The starting design was a 118-residue nanobody modelled against a GAF domain-containing protein from Aneurinibacillus. All structures and outcomes here came from computational prediction, and none from an assay.

Target sequence: MATSTAIASLETLVAIHRSNNPDEIYAQLISNFKRVPHFDWIGVYIKHGENMVRKAASSETPSVSPARLSIIQIPIREKKEVLGKITVMMKPSQLIDESDYLALMKTGEELGKKLALLDNSA

Starting nanobody: EVQLLESGGGEVQPGGSLRLSCAASGFTFSSYSMVWYRQAPGKQREWVSTIWSEGRTLYAESVKGRFTISRDNAKNTLYLQMSSLRAEDTAVYYCARGDKYSPSVDVWGQGTLVTVKP

Modelled complex:
Amino acid sequence: MATSTAIASLETLVAIHRSNNPDEIYAQLISNFKRVPHFDWIGVYIKHGENMVRKAASSETPSVSPARLSIIQIPIREKKEVLGKITVMMKPSQLIDESDYLALMKTGEELGKKLALLDNSA
Amino acid sequence: EVQLLESGGGEVQPGGSLRLSCAASGFTFSSYSMVWYRQAPGKQREWVSTIWSEGRTLYAESVKGRFTISRDNAKNTLYLQMSSLRAEDTAVYYCARGDKYSPSVDVWGQGTLVTVKP
């Protein structure tokens, strides 16, 4: 049986392939991954100059105090070039498993490839 | 009583190395997954690395290739070998025990401070 994280990842990959609007892709990513029960908060940040700019989030702030959550950072990248990050916040009592981490990493890599393609297109 | 005690923190220059230790007691160490987390000043706690009871490892991308998690089941000790340290690695490092039957963390250490100074 596929995990909720694996399902969210697959749905997001479909959105990445079907859309050429980055803001639409970010919104779909958030919508899909917010359904994962153990992800208390998720946000997408894109590099602009020296800064990371938040493009989308599941809410302005987590419903649980941020001090009570732990963070996992997933790069959005093409090859070795980091274009942004996906930030996942979870309760400290929750351990991310390997399949969830790999699904998030795959999402970050495919989004990075897509963003690089859109940036290079004339 | 289950206890985890970190040690080995200190000040190092960028590019330097440190080895953190986590002494475990009060449980069958070899049967549990063990985890390192860190918390930088003013930031939320961040997952760093996991080592499972069978020895499989997983690393946060920001530390992969620079940090090595390991365990010595005979000594009930968890380690984190840190190299090529950067300013962003400055944090209090915590060891934690993964639950035996679920993807959760149920015991935390007190933490040990690592400072990477210019």

Residues are numbered sequentially along each chain, not by an antibody scheme. The nanobody's framework lay along a target strand, where binder R45 and W47 made backbone hydrogen bonds with target I71. In CDR2, R56 and L58 met the target helix bearing E98 and Y101. In CDR3, P103 and V105 paired backbone to backbone with a target loop, at L95 and S93 respectively.

## Round 1: Y59D/S104T

Y59 in CDR2 had only grazed target Y101, and S104 in CDR3 had brushed target S93, Q94 and L95. With Y59D/S104T, the binder ended up with better predicted binding and became the current lead. Both new residues kept the same faint contacts, while binder R56 lost its packing against target E98. These contacts did not explain the gain, and neither swap could be credited alone.

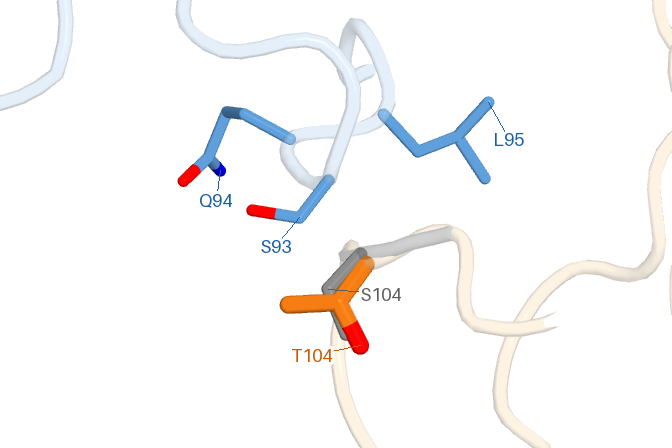
S104T beside target S93, Q94 and L95, with the old side chain gray, the new one orange and target residues blue. Each close-up shows one of several predicted models, with close polar atoms joined by dashes; the text goes by what most predictions agree on, which may be fewer bonds.

## Round 2: W52N/T104E

Binder W52 had lightly touched target E98, and T104 had skimmed the target's S93–L95 loop. W52N/T104E was a large predicted setback. The variant could not be placed reliably on the target. Losing an aromatic ring or adding negative charge near an acidic surface could each have been responsible.

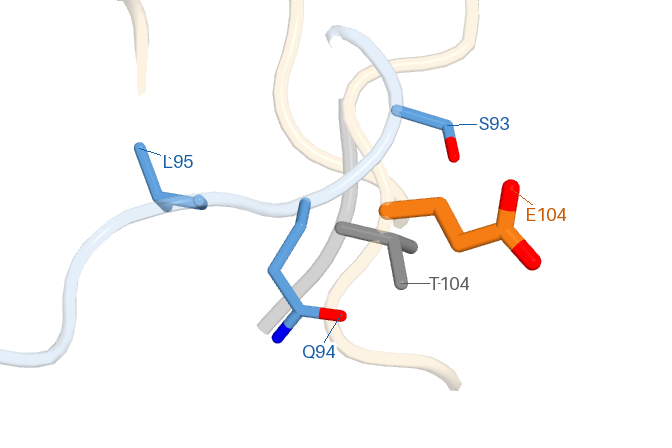
T104E laid onto the earlier design's pose, with target S93, Q94 and L95.

## Round 3: L58W/P103Y

Binder L58 had rested against target E98 and Y101, and P103 had shared a backbone hydrogen bond with target L95. What L58W/P103Y did to predicted binding was weaken it greatly. No dependable pose emerged. Both swaps introduced large rings, so crowding at either site was a possible cause.

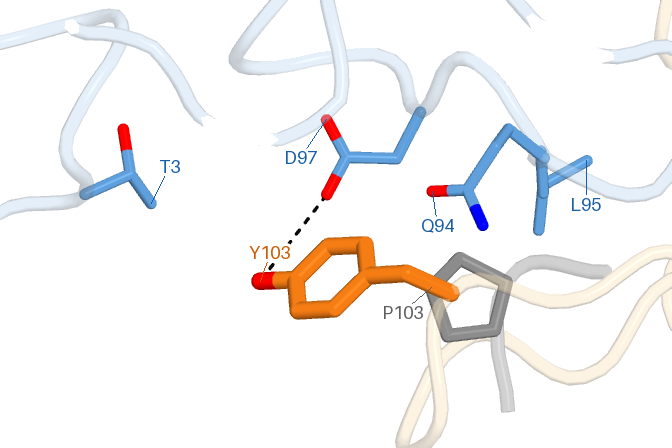
P103Y with target T3, Q94, L95 and D97.

## Round 4: R56I/L58F

In CDR2, R56 had formed a salt bridge with target E98, next to the packing made by L58. Carrying R56I/L58F, the binder was severely impaired in computed binding relative to the current lead. Its position on the target was uncertain. Isoleucine cannot form a salt bridge and phenylalanine needs more room than leucine, so either swap might have hurt.

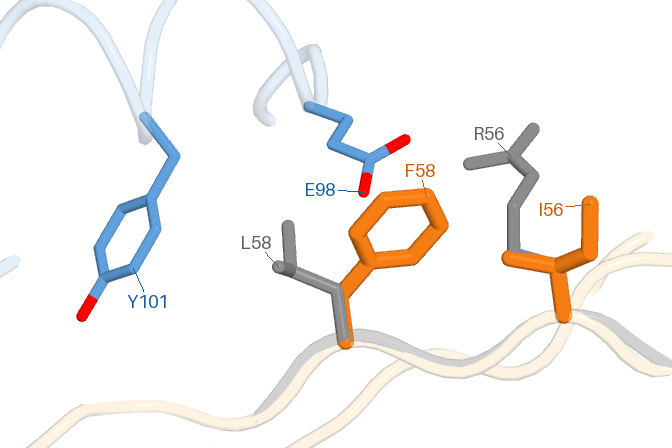
R56I/L58F laid onto the earlier design's pose, with target E98 and Y101.

## Round 5: V105N

V105 in CDR3 had packed against target S93 and L95 and bonded to the S93 backbone. With V105N, the binder was expected to bind far less avidly. No reliable complex was obtained. Asparagine is close to valine in size but polar, which suggested that nonpolar contact with target L95 mattered here.

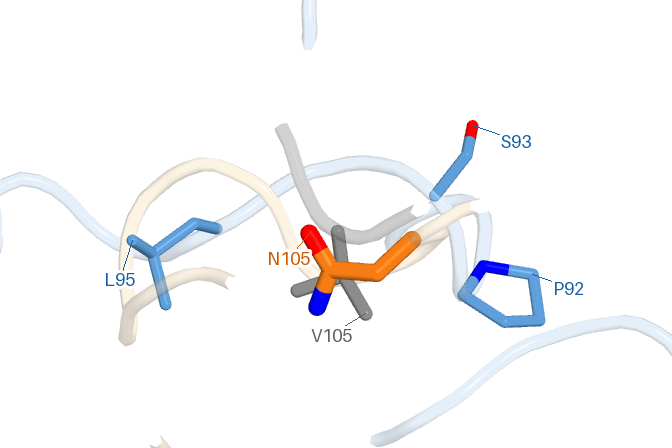
V105N laid onto the earlier design's pose, with target P92, S93 and L95.

## Round 6: P103N

P103 in CDR3 had held target L95 through a backbone hydrogen bond. With P103N in place, modelled binding was far better, and the variant became the current lead.

N103 kept that bond, while two packing contacts disappeared, binder V35 with target L95 and binder R45 with target S70. No new contact accounted for the gain. Proline restricts the backbone and lacks an amide hydrogen, so a compact, more flexible residue may have let CDR3 pair more comfortably with the target loop.

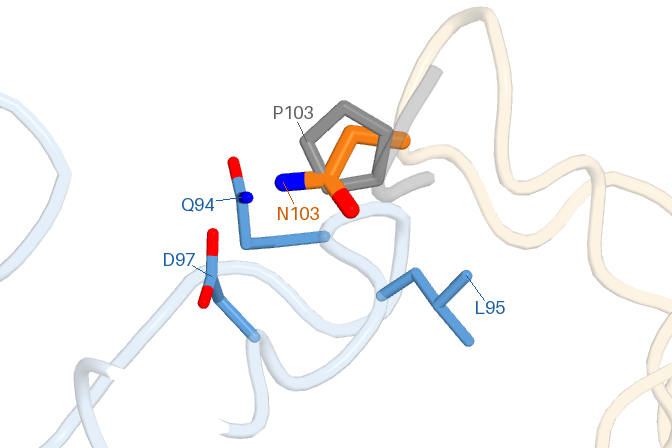
P103N with target Q94, L95 and D97.

## Round 7: N103S

Binder N103 had likewise engaged target L95 through the backbone. After N103S, predicted binding ended up about where it had been, and the current lead kept N103. Serine made the same hydrogen bond. The earlier gain therefore probably owed more to replacing proline with a small residue than to the asparagine amide.

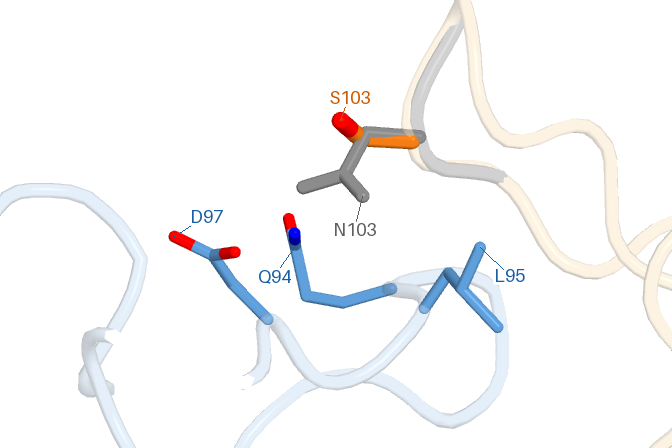
N103S with target Q94, L95 and D97.

## Round 8: R56I

In the current lead, R56 both packed against target E98 and formed a salt bridge with it. R56I alone amounted to a major setback in the prediction. Isoleucine scarcely reached E98, and binder L58 also lost its packing on that residue. The charge pair appeared to anchor CDR2 on the helix, and its loss could have sufficed to explain round 4.

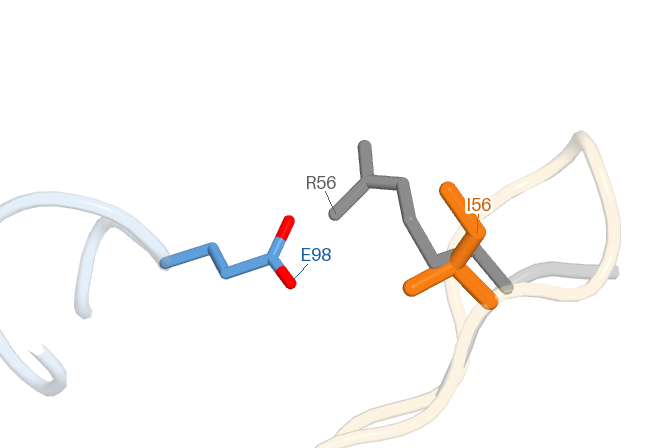
R56I with target E98.

## Round 9: V105P

Binder V105 still lay against target S93 and L95, with its backbone bonded to S93. The computed effect of V105P was to weaken binding sharply. The variant had no trustworthy pose. Proline is nonpolar, but its ring and missing amide hydrogen probably disrupted the backbone pairing.

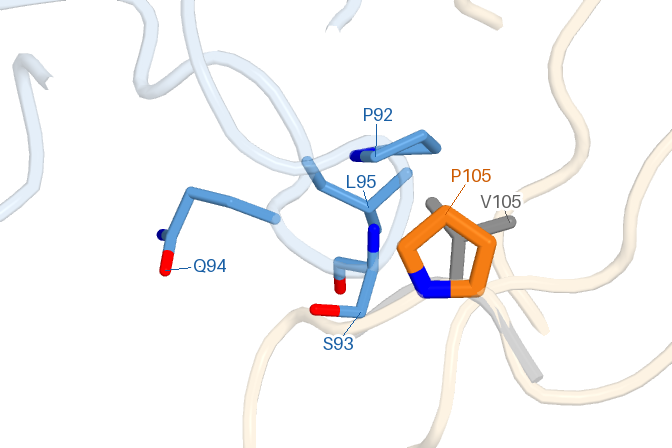
V105P with target P92, S93, Q94 and L95.

## Round 10: D59T

D59 in CDR2 had made only glancing contact with target Y101. Carrying D59T, the binder was essentially unchanged in predicted binding, so D59 stayed. Threonine touched Y101 just as lightly, suggesting that this peripheral position did not need a negative charge.

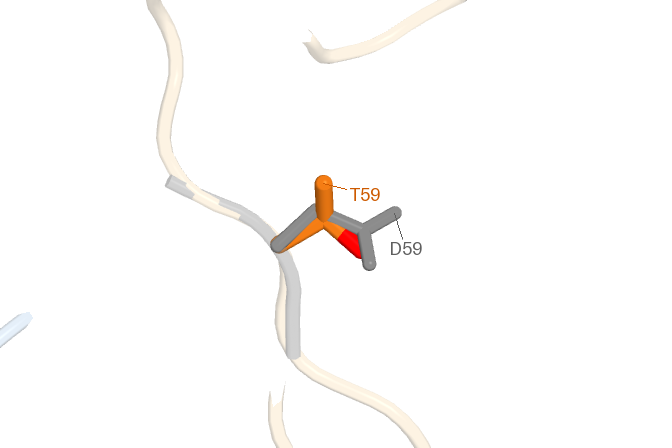
D59T, with no target residue close enough to be drawn.

## Round 11: T104E/V105P

Binder T104 had brushed target S93 and L95, the residues that V105 packed against. With T104E/V105P, the binder was predicted to hold the target much less tightly. It could not be positioned with confidence. V105P had already been damaging alone, so the result said little about glutamate at 104.

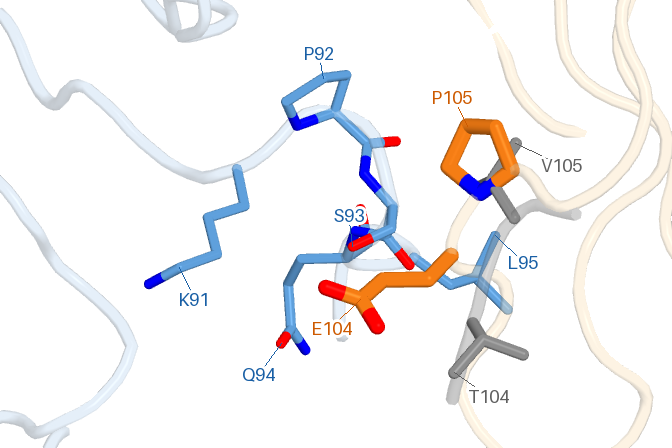
T104E/V105P laid onto the earlier design's pose, with target K91, P92, S93, Q94 and L95.

## Round 12: D99M/N103Q

In CDR3, D99 had grazed target L95 and N103 had bonded to its backbone. With D99M/N103Q in place, modelled binding was far worse. M99 made no consistent target contact, whereas Q103 kept the backbone bond and added packing against target D97. The contacts did not explain so large a loss, though either longer side chain might have altered the shape of CDR3.

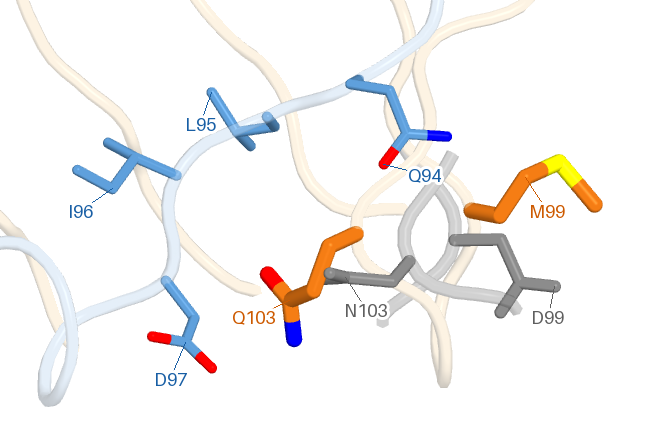
D99M/N103Q with target Q94, L95, I96 and D97.

## Round 13: E54S/T104G

E54 in CDR2 had made no stable contact with the target, and T104 had only skimmed target S93 and L95. With E54S/T104G, the binder ended up binding better in the prediction and became the current lead.

S54 formed a hydrogen bond with target E98, and the pose shifted. Binder V35 and Y37 now packed against target L95, and Y37 bonded to the backbone of target P92. In exchange, binder Q44 lost its packing on target I71 and M89, and binder R45 lost its backbone bond to I71. Serine may have relieved repulsion from E98, and glycine may have let CDR3 settle differently, but neither swap was tested alone.

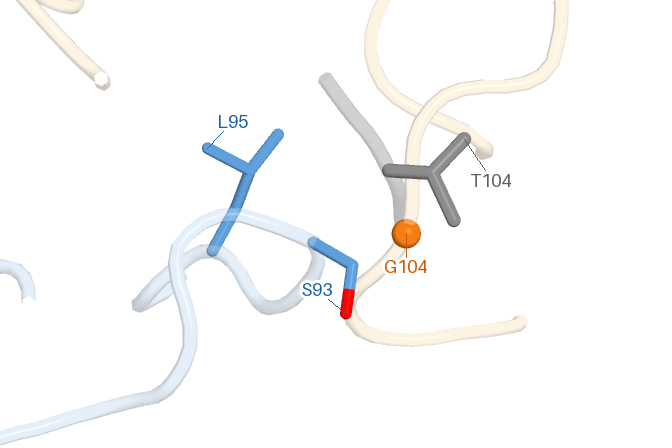
T104G with target S93 and L95.

## Round 14: S54D/L58F

Binder S54 had bonded to target E98, and L58 now sat against target I72 and Y101. S54D/L58F was a severe computed setback. No reliable pose was found. Aspartate plausibly restored repulsion from E98, while phenylalanine may have fitted poorly in the space that leucine had filled.

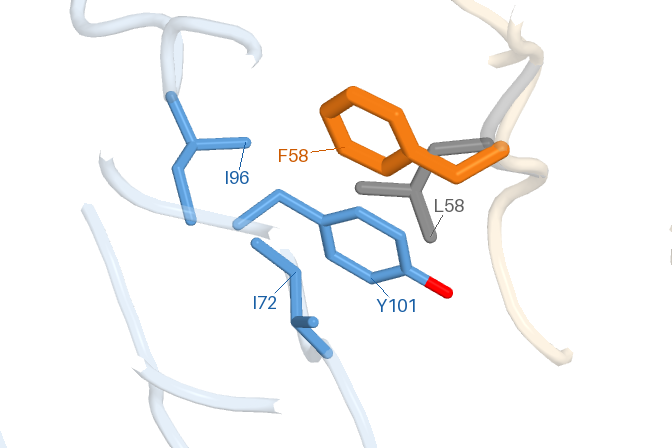
L58F laid onto the earlier design's pose, with target I72, I96 and Y101.

## Round 15: V35H/L58I

V35 in CDR1 had packed against target L95, and binder L58 against target I72 and Y101. What V35H/L58I did to predicted binding was weaken it. Both new residues kept the same partners, so lost contacts were no explanation. A polar histidine may have suited L95 less well, or the branching of isoleucine may have worsened the fit.

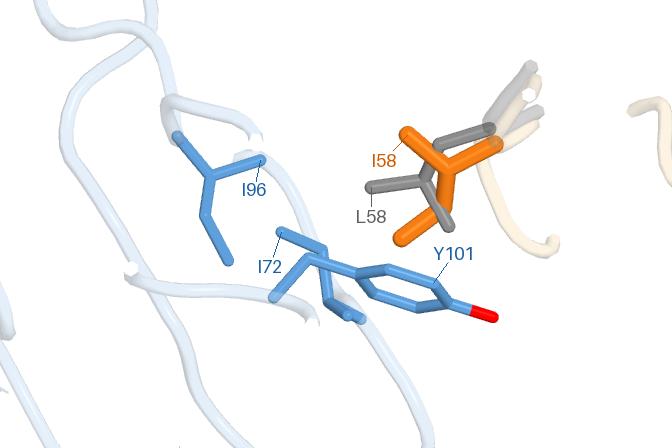
L58I with target I72, I96 and Y101.

## Round 16: S54H/V105Q

Binder S54 had supplied a hydrogen bond to target E98, and V105 had leaned on target L95. Carrying S54H/V105Q, the binder was greatly impaired in modelled binding relative to the current lead.

Neither new residue held a steady contact, and the pose moved. Binder V35 and Y37 came off target L95, and binder W47 came off target S70. Y37 packed against S70 instead, while binder Q44 engaged target P66 and I71. The framework's new contacts apparently did not offset those lost at E98 and L95.

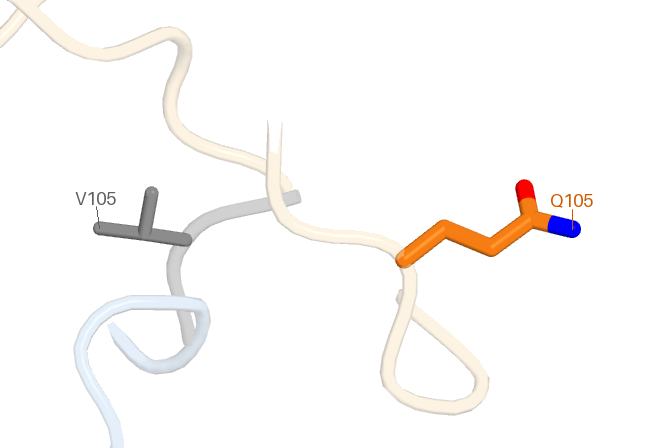
V105Q with the old binder laid onto the new pose and no target residue close enough to be drawn.

## The final design

The best design overall came from round 13 and carried E54S/Y59D/P103N/S104G relative to the start. It was predicted to bind far better than the starting nanobody, with a confidently modelled interface.

Final nanobody: EVQLLESGGGEVQPGGSLRLSCAASGFTFSSYSMVWYRQAPGKQREWVSTIWSSGRTLDAESVKGRFTISRDNAKNTLYLQMSSLRAEDTAVYYCARGDKYSNGVDVWGQGTLVTVKP

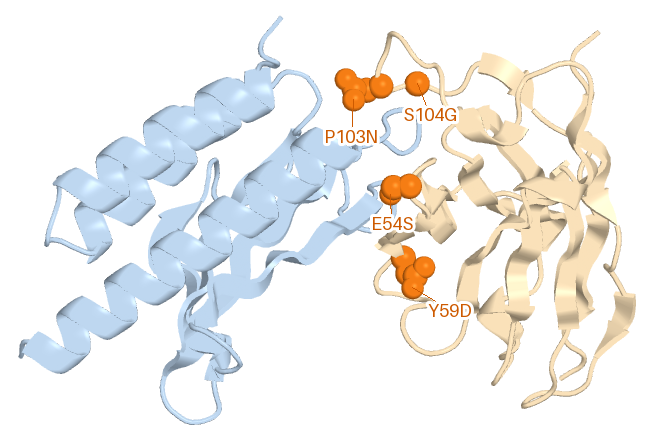
The whole final complex, with the target pale blue, the binder pale orange and side chains that differ from the start as orange spheres.

At the target loop, the predictions favored surrounding L95 with binder V35, Y37 and V105 and pairing with its backbone through a small residue at 103, either asparagine or serine. Valine was preferred at 105, where asparagine and proline each caused a large loss alone.

At the target helix, they favored a positive charge at binder 56 to meet target E98, supported by a small hydrogen-bonding residue at 54. Binder W52 covered target I96, D97, E98 and Y101, while binder L58 and W47 packed against target I72. Binder position 59 accepted aspartate or threonine.

The clearest things to avoid, by these predictions, were losing the R56 salt bridge, proline at 103 or 105, and a polar residue at 105. Aromatic residues at 58, acidic ones at 54 or 104, bulky ones at 103 and loss of W52 also appeared unfavorable, but that evidence came only from paired swaps.